Fitting an antibody to a tail assembly chaperone

How does one binder satisfy a surface that mixes greasy side chains, charges of both signs and exposed backbone? That is the problem posed by this site on a tail assembly chaperone, where helices meet a loop. Nonpolar groups gain from burial, while polar groups need partners to replace the water they lose. All structures and outcomes here are computed, not measured, with effects on binding judged from models of the complex.

The target sequence is: MSTQIEVTMRDGTTHTVEVINPDRVRWDRTAHRHKWPKFSEVPFWGMTFWAYAAMTRLGLYSDTWEQFSDVDCIDVYGEADDEATELDPTRPTAPLEP

The starting antibody Fv is: VH: QVQLVQSGAEVKKPGSSVKVSCKASGGSSIIDFISWVRQAPGQGLEWMGWISIKEKYTNYAQKFQGRVIITADESSNTAYMELNSLKSEDTAVYYCAKLPQEENEDGFPIVLWNMDIWGQGTMVTVSS VL: DIVLTQTPLSLPVSLGDQASISCRSSQSLLYSNGNNRLHWYLQKPGQSPKLLIYKVSNRDSGVPDRFSGSGSGTDFTLKISRVEAEDLGVYFCSQGLSPDSITFGAGTKLELK

Structure prediction before any mutation:
């Protein structure tokens, strides 16, 4: 499974970055400390956090999580996003049978 | 004490390539981010690009896209800058420099995109 | 690219003088967290550049307190309260607002009258 994500910034720039295990662990620690929901319950929040962790690790971003998530990052897409999107019940119709 | 030690001066012909090395030594931690900057004789400073040695991720200045290749060998703590298709206007001192990191309020290591420790410089002369 | 314009390009002084160097940016260097991403370097004759001040006003380790920086947005100033012989050389401002474009001013040569 690919862990690459594509990050689109408010200034129009885009970055393709790889999410690695330290980024995933940083989500776990941060979410536990702040009593955030599980990643599976807040997949856009979780994906955006992975983007932030990867972007800062790669030297591509140097502001706070709040600034990134609220303002600077306007989109995150990846193969993990595809799996999270499949679980989203608000997704427009594909004829899925129970 | 962190030190950046560069390879020696080089004389090249137009159309050739040059590869300059920058070895990080000293200090208690692995240097991760190395930038390359050049200075033509009597001129100012011109940023060329930087690399994360650990991640082997590079970011190039637009002017040098397609002509510069920045690489790294994490095992030797060494970054390299290769400049292709040399011209006389590429005659300059080439510096490597460390990009510092600090921890932000969320505990993330962030890069400031400035340069706190510089190598001694490598003179590259391009003449026929 | 963000253009940095330094004035003056040459600054003749006597030892003990106060010196002031200006750096103007073609666009704001204010980052979202309130920090301006403007830095100052000194290159002494025959030497590599050396970081003096980062994020406008923070002195790097070992830099004497006679160096101070100020400014915000597009206008920045480096001041030396009392110039010493070791302060002579070329001063560069630099910006690092984004990871893919780092630019420098043309330099200000601080030299004896």
């Amino acid at each position: 499974m690919s862990t690459q994500i594509e990050v689109t910034m408010r200034d129009g720039t885009t970055h393709t970055v790889e999410v690695i295990n330290p980024d995933r662990v940083r989500w776990d620690r941060t979410a536990h400390r702040h009593k955030w929901p599980k990643f599976s319950e807040v997949p856009f929040w979780g994906m955006t956090f992975w983007a932030y962790a990867a972007m800062t690790r790669l030297g591509l971003y140097s502001d706070t999580w709040e600034q990134f998530s609220d303002v600077d990052c306007i989109d995150v897409y990846g193969e993990a996003d595809d799996e999270a999107t499949e679980l989203d019940p608000t997704r427009p119709t594909a004829p899925l049978e129970p | 004490q962190v030190q950046l030690v560069q390879s020696g001066a080089e004389v090249k012909k137009p159309g050739s390539s040059v590869k300059v090395s920058c070895k990080a030594s000293g200090g208690s931690s692995i240097i991760d981010f190395i930038s390359w900057v050049r200075q033509a004789p009597g001129q100012g400073l011109e940023w060329m690009g930087w690399i994360s040695i650990k991640e082997k991720y590079t970011n190039y200045a637009q002017k040098f896209q397609g002509r510069v290749i920045i690489t790294a060998d994490e095992s030797s703590n060494t970054a390299y800058m290769e400049l292709n298709s040399l011209k006389s206007e590429d005659t300059a001192v080439y510096y490597c420099a460390k990009l510092p990191q600090e921890e932000n309020e969320d505990g993330f290591p962030i890069v400031l995109w400035n340069m706190d420790i510089w190598g001694q410089g490598t003179m590259v002369t391009v003449s026929s | 690219d963000i253009v940095l314009t330094q004035t003056p390009l040459s600054l003749p002084v006597s030892l003990g003088d106060q010196a002031s160097i200006s750096c103007r940016s073609s666009q704001s260097l204010l980052y979202s967290n309130g920090n301006n991403r403007l830095h100052w370097y000194l290159q002494k004759p025959g030497q590599s550049p050396k970081l003096l001040i980062y994020k406008v006003s923070n002195r790097d380790s070992g830099v004497p307190d006679r160096f101070s920086g100020s400014g915000s947005g597009t206008d920045f100033t480096l001041k030396i309260s009392r110039v010493e012989a070791e302060d002579l050389g070329v001063y560069f401002c630099s910006q690092g607002l984004s990871p893919d474009s780092i630019t420098f001013g043309a330099g200000t040569k601080l030299e004896l009258k």

Numbering runs sequentially along each chain, not by an antibody scheme. Binder residues are labelled heavy-chain or light-chain, and the residues they touch are the target's. Each step is made on the best design so far and compared with it.

What follows from heavy-chain W113->T with light-chain S32->R / N33->R? The tryptophan lies along the target loop from G59 to S62, and both light-chain residues hydrogen-bond to D63. The step is predicted to be damaging. The complex cannot be modelled reliably, so contacts offer no explanation.

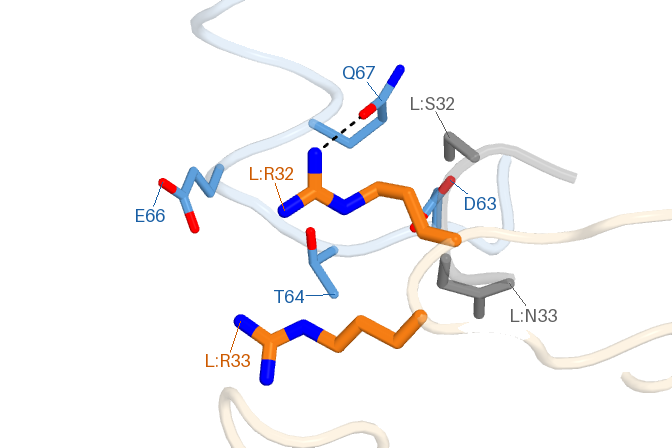
Light-chain S32->R / N33->R beside target D63, T64, E66 and Q67, with old side chains gray, new ones orange and target residues blue. Each close-up shows one of several predicted models, with close polar atoms joined by dashes; the discussion ignores those that don't recur across predictions.

What about heavy-chain I110->V / W113->F with light-chain S32->G? The isoleucine rests on target T56 and S62, the tryptophan covers the loop, and the serine bonds to D63. The prediction is essentially unchanged, and the edits are dropped. Valine keeps both partners, while phenylalanine and glycine only graze the target, suggesting that the lost contacts are dispensable here.

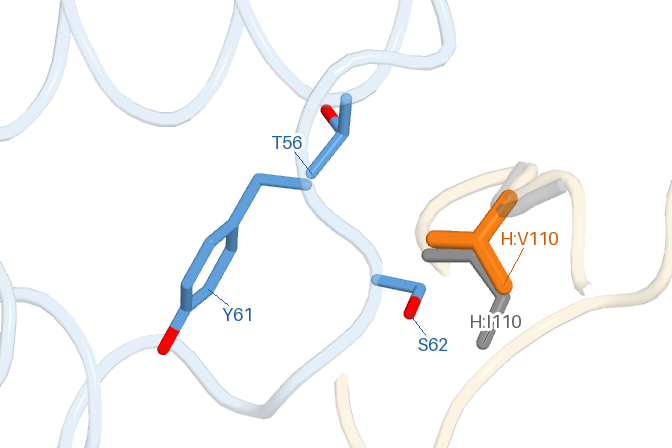
Heavy-chain I110->V beside target T56, Y61 and S62.

How does heavy-chain D106->F / I110->V / N114->L fare? In CDR-H3, the aspartate bonds to the backbone of target W65, the isoleucine touches T56 and S62, and the asparagine has no regular partner. The modelled interface improves greatly, and all three edits are carried forward. Phenylalanine nestles among T30, H34, W36, F49 and W65, while the other two positions keep their contact patterns. Burying a ring in this aromatic pocket is the likeliest cause, though it is not tested alone.

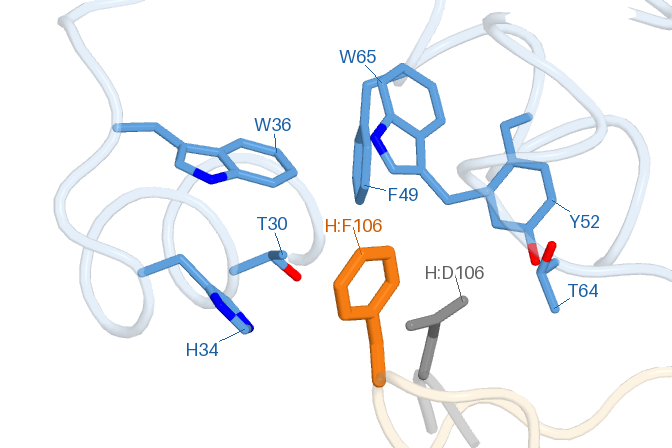
Heavy-chain D106->F among target T30, H34, W36, F49, Y52 and W65.

What happens with heavy-chain E55->D / F108->L and light-chain R37->K? The glutamate forms a salt bridge with target R57, the phenylalanine lies against R26 and F49, and the arginine bonds to S62. This design comes out behind in the prediction. Aspartate keeps the bridge and leucine finds R26, Y52 and A53, but lysine loses hold of S62. That loss may contribute, as may heavy-chain E105 approaching the like-charged target E66.

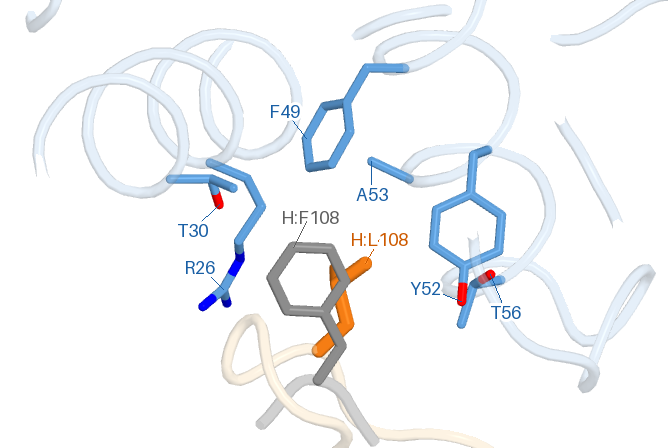
Heavy-chain F108->L beside target R26, F49, Y52 and A53.

How would the site receive heavy-chain F106->N / F108->D with light-chain Y31->H? The phenylalanines occupy the pocket and the neighboring patch at target R26 and F49; the tyrosine meets S62 and D63. The result is a far poorer predicted binder, with no dependable placement on the target. Small polar groups probably cannot replace rings on such nonpolar surfaces.

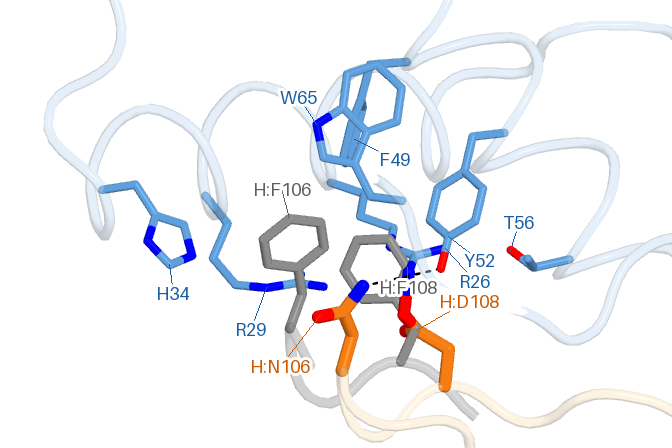
Heavy-chain F106->N / F108->D near target R26, H34, F49, Y52 and W65.

And heavy-chain E105->N / V110->N? The glutamate touches target T64 and bonds to the W65 backbone, while the valine sits on T56 and S62. The modelled interface deteriorates. The asparagines bond to E66 and the D63 backbone respectively, but the old partners T64, W65 and T56 are given up. The new bonds may not repay the cost of stripping water from the amides.

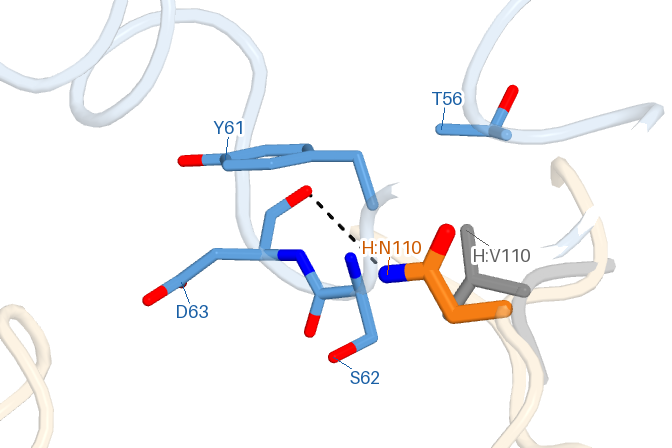
Heavy-chain V110->N beside target T56, Y61, S62 and D63.

What should we expect of heavy-chain F33->A / F106->P with light-chain Y31->M? The first ring covers target L58 and G59, the second fills the pocket, and the third meets S62 and D63. The step is predicted to be severely damaging, and no trustworthy arrangement emerges. Plausibly too much aromatic surface is removed, and proline may also distort CDR-H3.

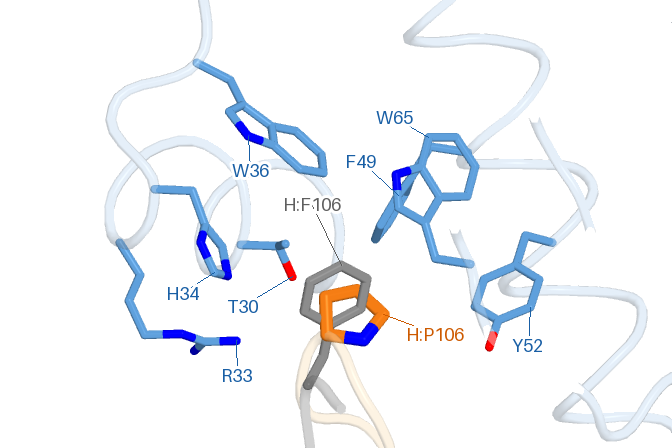
Heavy-chain F106->P among target T30, H34, W36, F49, Y52 and W65.

Where does heavy-chain E105->G / F108->E lead? The old glutamate contacts target T64 and W65, and the phenylalanine contacts R26 and F49. The design falls far behind in the prediction. Its position on the target is uncertain, but an acid at 108 probably suits this largely nonpolar patch poorly despite R26, and glycine may loosen the loop.

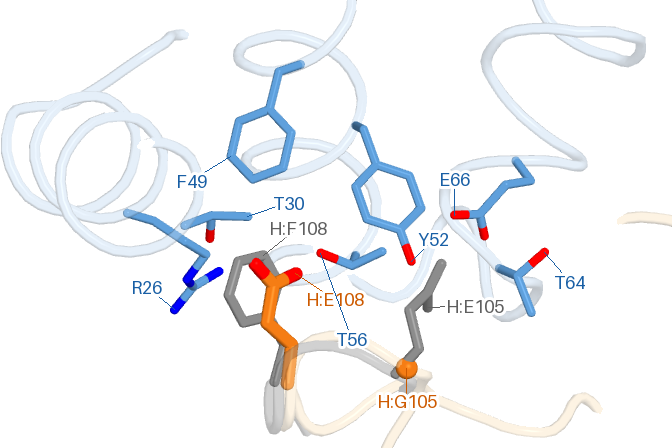
Heavy-chain F108->E / E105->G near target R26, F49, Y52, T64 and E66.

What does heavy-chain E55->Y / F108->I do? The glutamate pairs with target R57 and touches L58, and the phenylalanine again starts against R26 and F49. The step is predicted to be advantageous, and both edits are kept. Tyrosine lies on R57 and L58 without a salt bridge, isoleucine fits against R26, Y52, A53 and T56, and heavy-chain Y57 gains a bond to the T16 backbone. A closer fit along the helix may be responsible, though the edits share the credit.

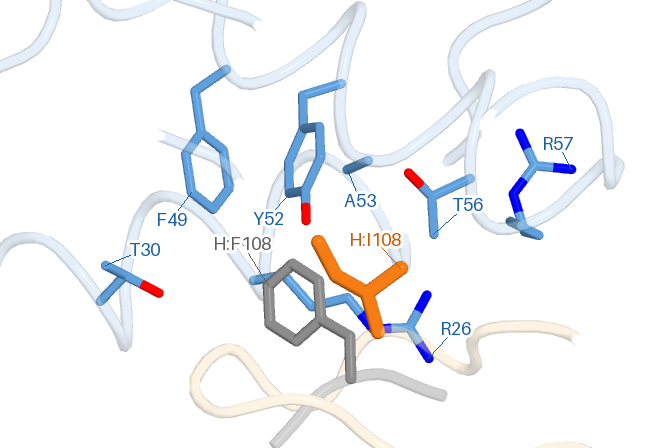
Heavy-chain F108->I beside target R26, Y52, A53 and T56.

What comes of heavy-chain F106->I / P109->E with light-chain Y31->H? The phenylalanine now contacts target T30, F49, Y52 and W65, the proline brushes R26, T56 and R57, and the tyrosine bonds to the backbone of S62 and D63. Predicted binding is much poorer. Isoleucine reaches T30, H34 and W65 but misses F49 and Y52, glutamate finds no charged partner, and histidine loses the D63 bond. Greasiness alone may not be enough for the pocket.

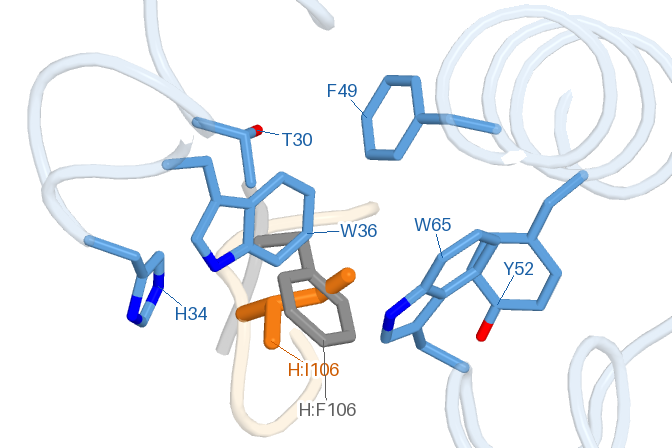
Heavy-chain F106->I near target T30, H34, F49, Y52 and W65, with the old binder laid onto the new pose.

How about heavy-chain F33->S with light-chain Y31->R / S32->A? The phenylalanine covers target L58 and G59, the tyrosine bonds to the S62 and D63 backbone, and the serine bonds to D63. This one comes out behind in the prediction. Arginine gains a salt bridge to D63, but the new serine sits clear of the target and alanine scarcely reaches it. An exposed charge pair apparently cannot offset the lost packing and hydrogen bonds.

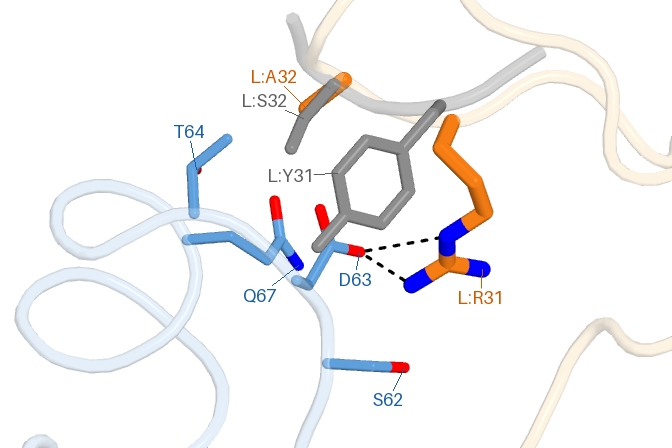
Light-chain Y31->R / S32->A beside target S62, D63, T64 and Q67.

What is the effect of heavy-chain W113->F with light-chain Y31->Q? The tryptophan touches target G59 and bonds to S62, and the tyrosine lies along S62 and D63. This is a better predicted binder, and both edits go forward. Phenylalanine rests on G59 and S62, glutamine keeps the S62 backbone bond, and light-chain S32, N33 and P99 gain contacts with D63, T64 and G59 respectively. Smaller side chains may let the light chain settle closer.

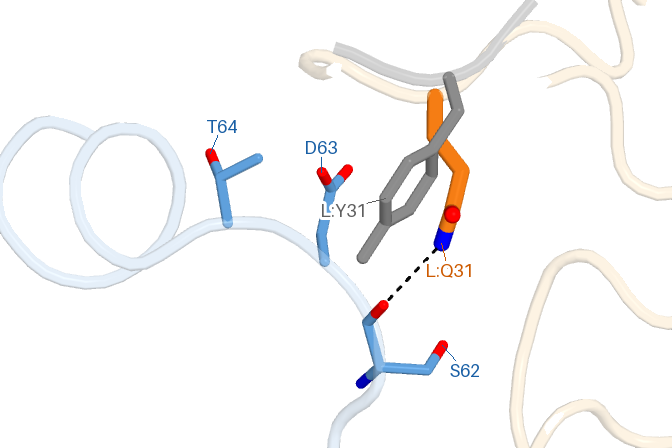
Light-chain Y31->Q beside target S62, D63 and T64.

What changes with heavy-chain Y55->F / Y57->L and light-chain R37->K? The first tyrosine lies on target R57 and L58, the second covers L58 and L60 and bonds to T16, and the arginine bonds to the S62 backbone. The edits are predicted to be tolerated, without gain, and are not kept. The packing survives while both bonds vanish, so nonpolar cover seems to be what counts in CDR-H2. Lysine at 37 is evidently not always costly.

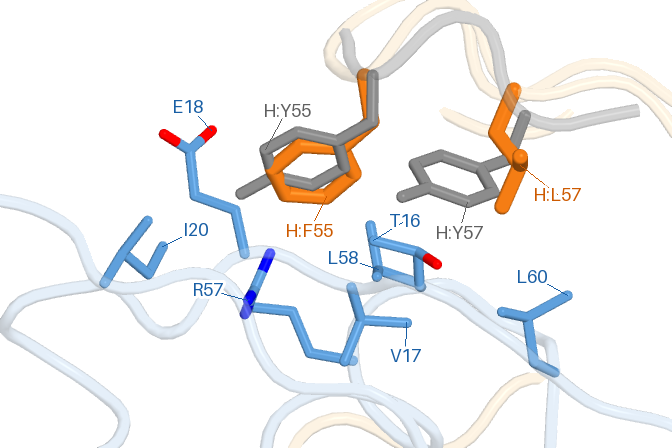
Heavy-chain Y57->L / Y55->F near target T16, R57, L58 and L60.

What of heavy-chain N59->G / P109->R? The asparagine only skims target L60, and the proline skims R26, T56 and R57. The prediction stays about level, so the best design so far stands. Glycine has no lasting contact and arginine remains marginal, as might be expected at the rim.

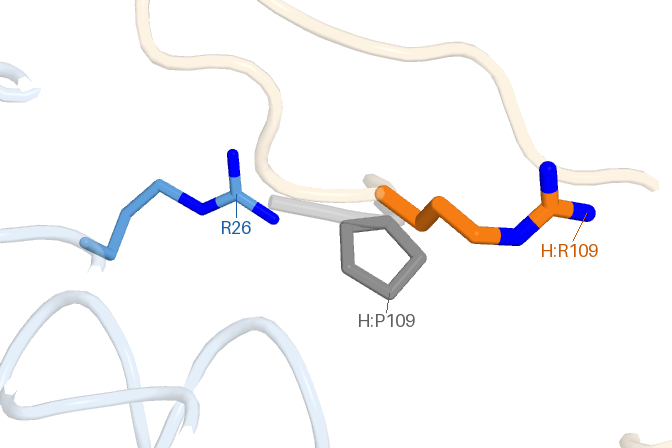
Heavy-chain P109->R near target R26.

How does the interface respond to heavy-chain G107->S / V110->A? The glycine backbone bonds to target R26, and the valine touches T56 and S62. Modelled binding is much the same, and neither edit is adopted. Serine preserves the backbone bond, while alanine hardly reaches T56, suggesting that bulk at 110 matters little.

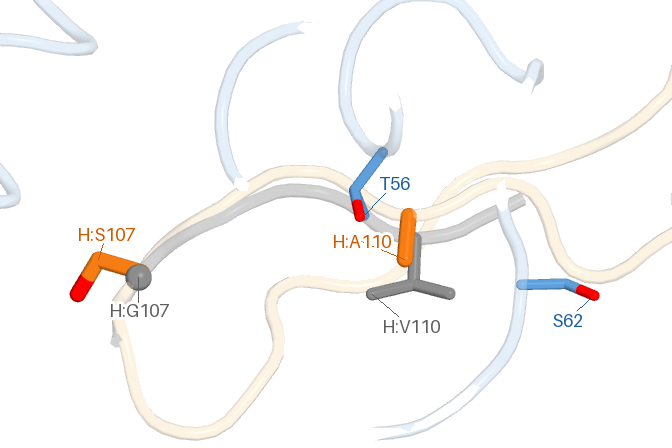
Heavy-chain V110->A / G107->S with target T56 and S62.

What results from heavy-chain Y57->F / F106->S / I108->V? The tyrosine meets target T16, L58 and L60, the phenylalanine fills the pocket, and the isoleucine spans R26, Y52, A53 and T56. The modelled interface deteriorates sharply. The new phenylalanine keeps only L60, valine shifts to F49, Y52 and T56, and serine offers just a backbone-mediated bond with T30. The emptied pocket is the leading suspect.

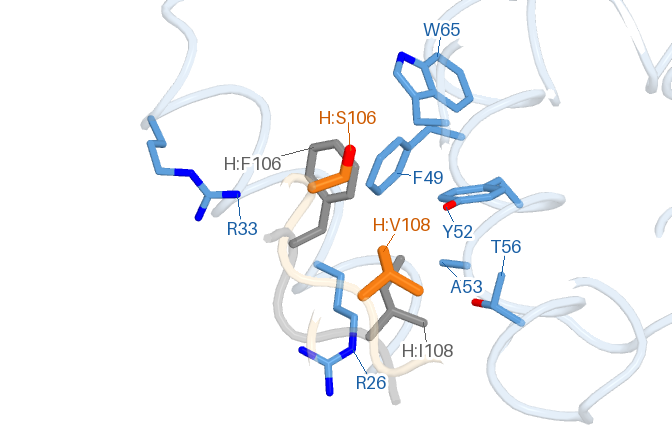
Heavy-chain I108->V / F106->S near target R26, F49, Y52, T56 and W65.

What would heavy-chain I108->F with light-chain Q31->R bring? The isoleucine sits against the target helix carrying Y52, A53 and T56, and the glutamine bonds to the S62 backbone. The design comes out far behind in the prediction. Phenylalanine trades T56 for F49, and heavy-chain G107 loses its bond to R26. Arginine swaps the S62 bond for a D63 salt bridge. Since phenylalanine served at 108 earlier, the arginine may bear much of the cost.

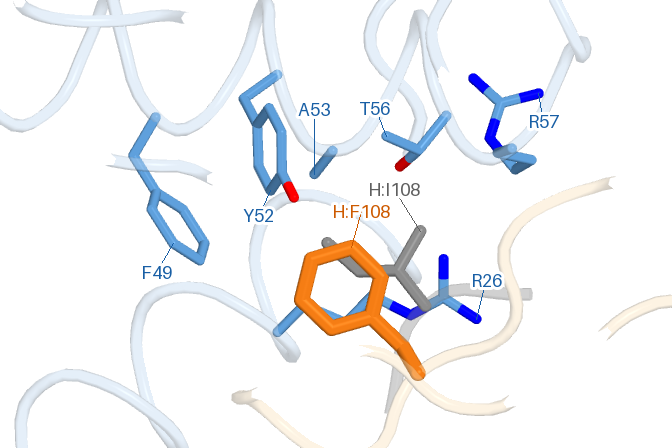
Heavy-chain I108->F beside target R26, F49, Y52, A53 and T56.

How does heavy-chain V110->N with light-chain N33->L / R37->L turn out? The valine rests on target T56 and S62, the asparagine touches T64, and the arginine bonds to the S62 backbone. The step is predicted to be strongly damaging. The new asparagine keeps valine's contacts and adds an S62 backbone bond, leucine 33 still touches T64, and leucine 37 loses contact. These contacts do not readily explain so large a drop, though burying an amide may contribute.

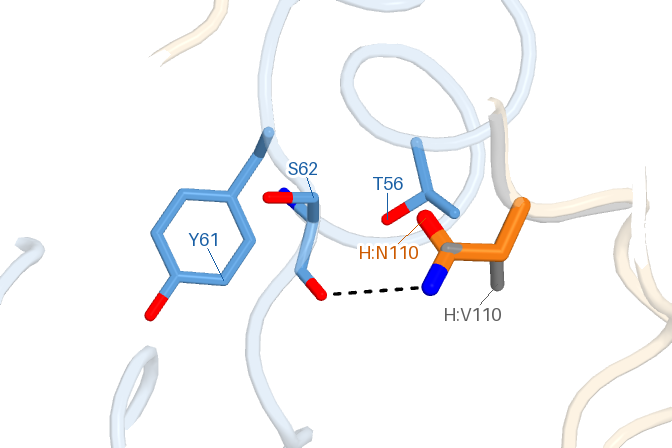
Heavy-chain V110->N beside target T56, Y61 and S62.

The best design overall carries heavy-chain E55->Y / D106->F / F108->I / I110->V / W113->F / N114->L and light-chain Y31->Q. It is a far better predicted binder than the start, and its interface is modelled with confidence.

Its sequence is: VH: QVQLVQSGAEVKKPGSSVKVSCKASGGSSIIDFISWVRQAPGQGLEWMGWISIKYKYTNYAQKFQGRVIITADESSNTAYMELNSLKSEDTAVYYCAKLPQEENEFGIPVVLFLMDIWGQGTMVTVSS VL: DIVLTQTPLSLPVSLGDQASISCRSSQSLLQSNGNNRLHWYLQKPGQSPKLLIYKVSNRDSGVPDRFSGSGSGTDFTLKISRVEAEDLGVYFCSQGLSPDSITFGAGTKLELK

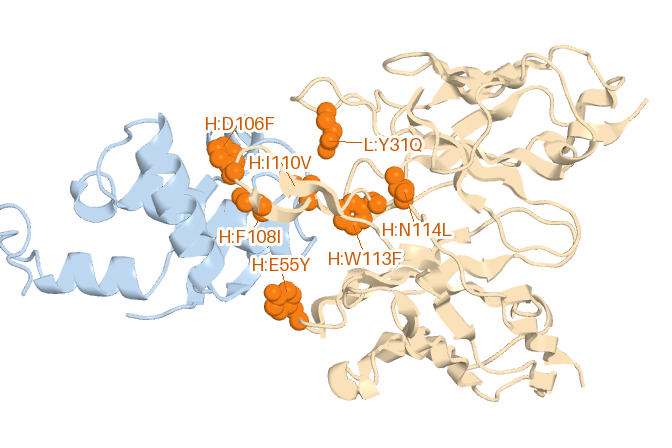
The whole final complex, with the target pale blue, the binder pale orange and side chains that differ from the start as orange spheres.

So what does this target want? Remembering that edits always came in groups, the predictions favor a CDR-H3 with an aromatic ring at heavy-chain 106, set among target T30, F49, Y52 and W65, and a branched nonpolar side chain at 108 against R26, Y52, A53 and T56. They favor a small nonpolar residue at heavy-chain 110, and nonpolar cover from heavy-chain 33, 55, 57 and 113 over the target stretch from R57 to S62. Along target S62 and D63 they favor hydrogen bonding, with neutral glutamine at light-chain 31.

The predictions disfavor giving up the ring at heavy-chain 106, shrinking heavy-chain F33, or placing an acid at heavy-chain 108 or asparagine at 110. They also disfavor arginine at light-chain 31, even though it forms a salt bridge with target D63.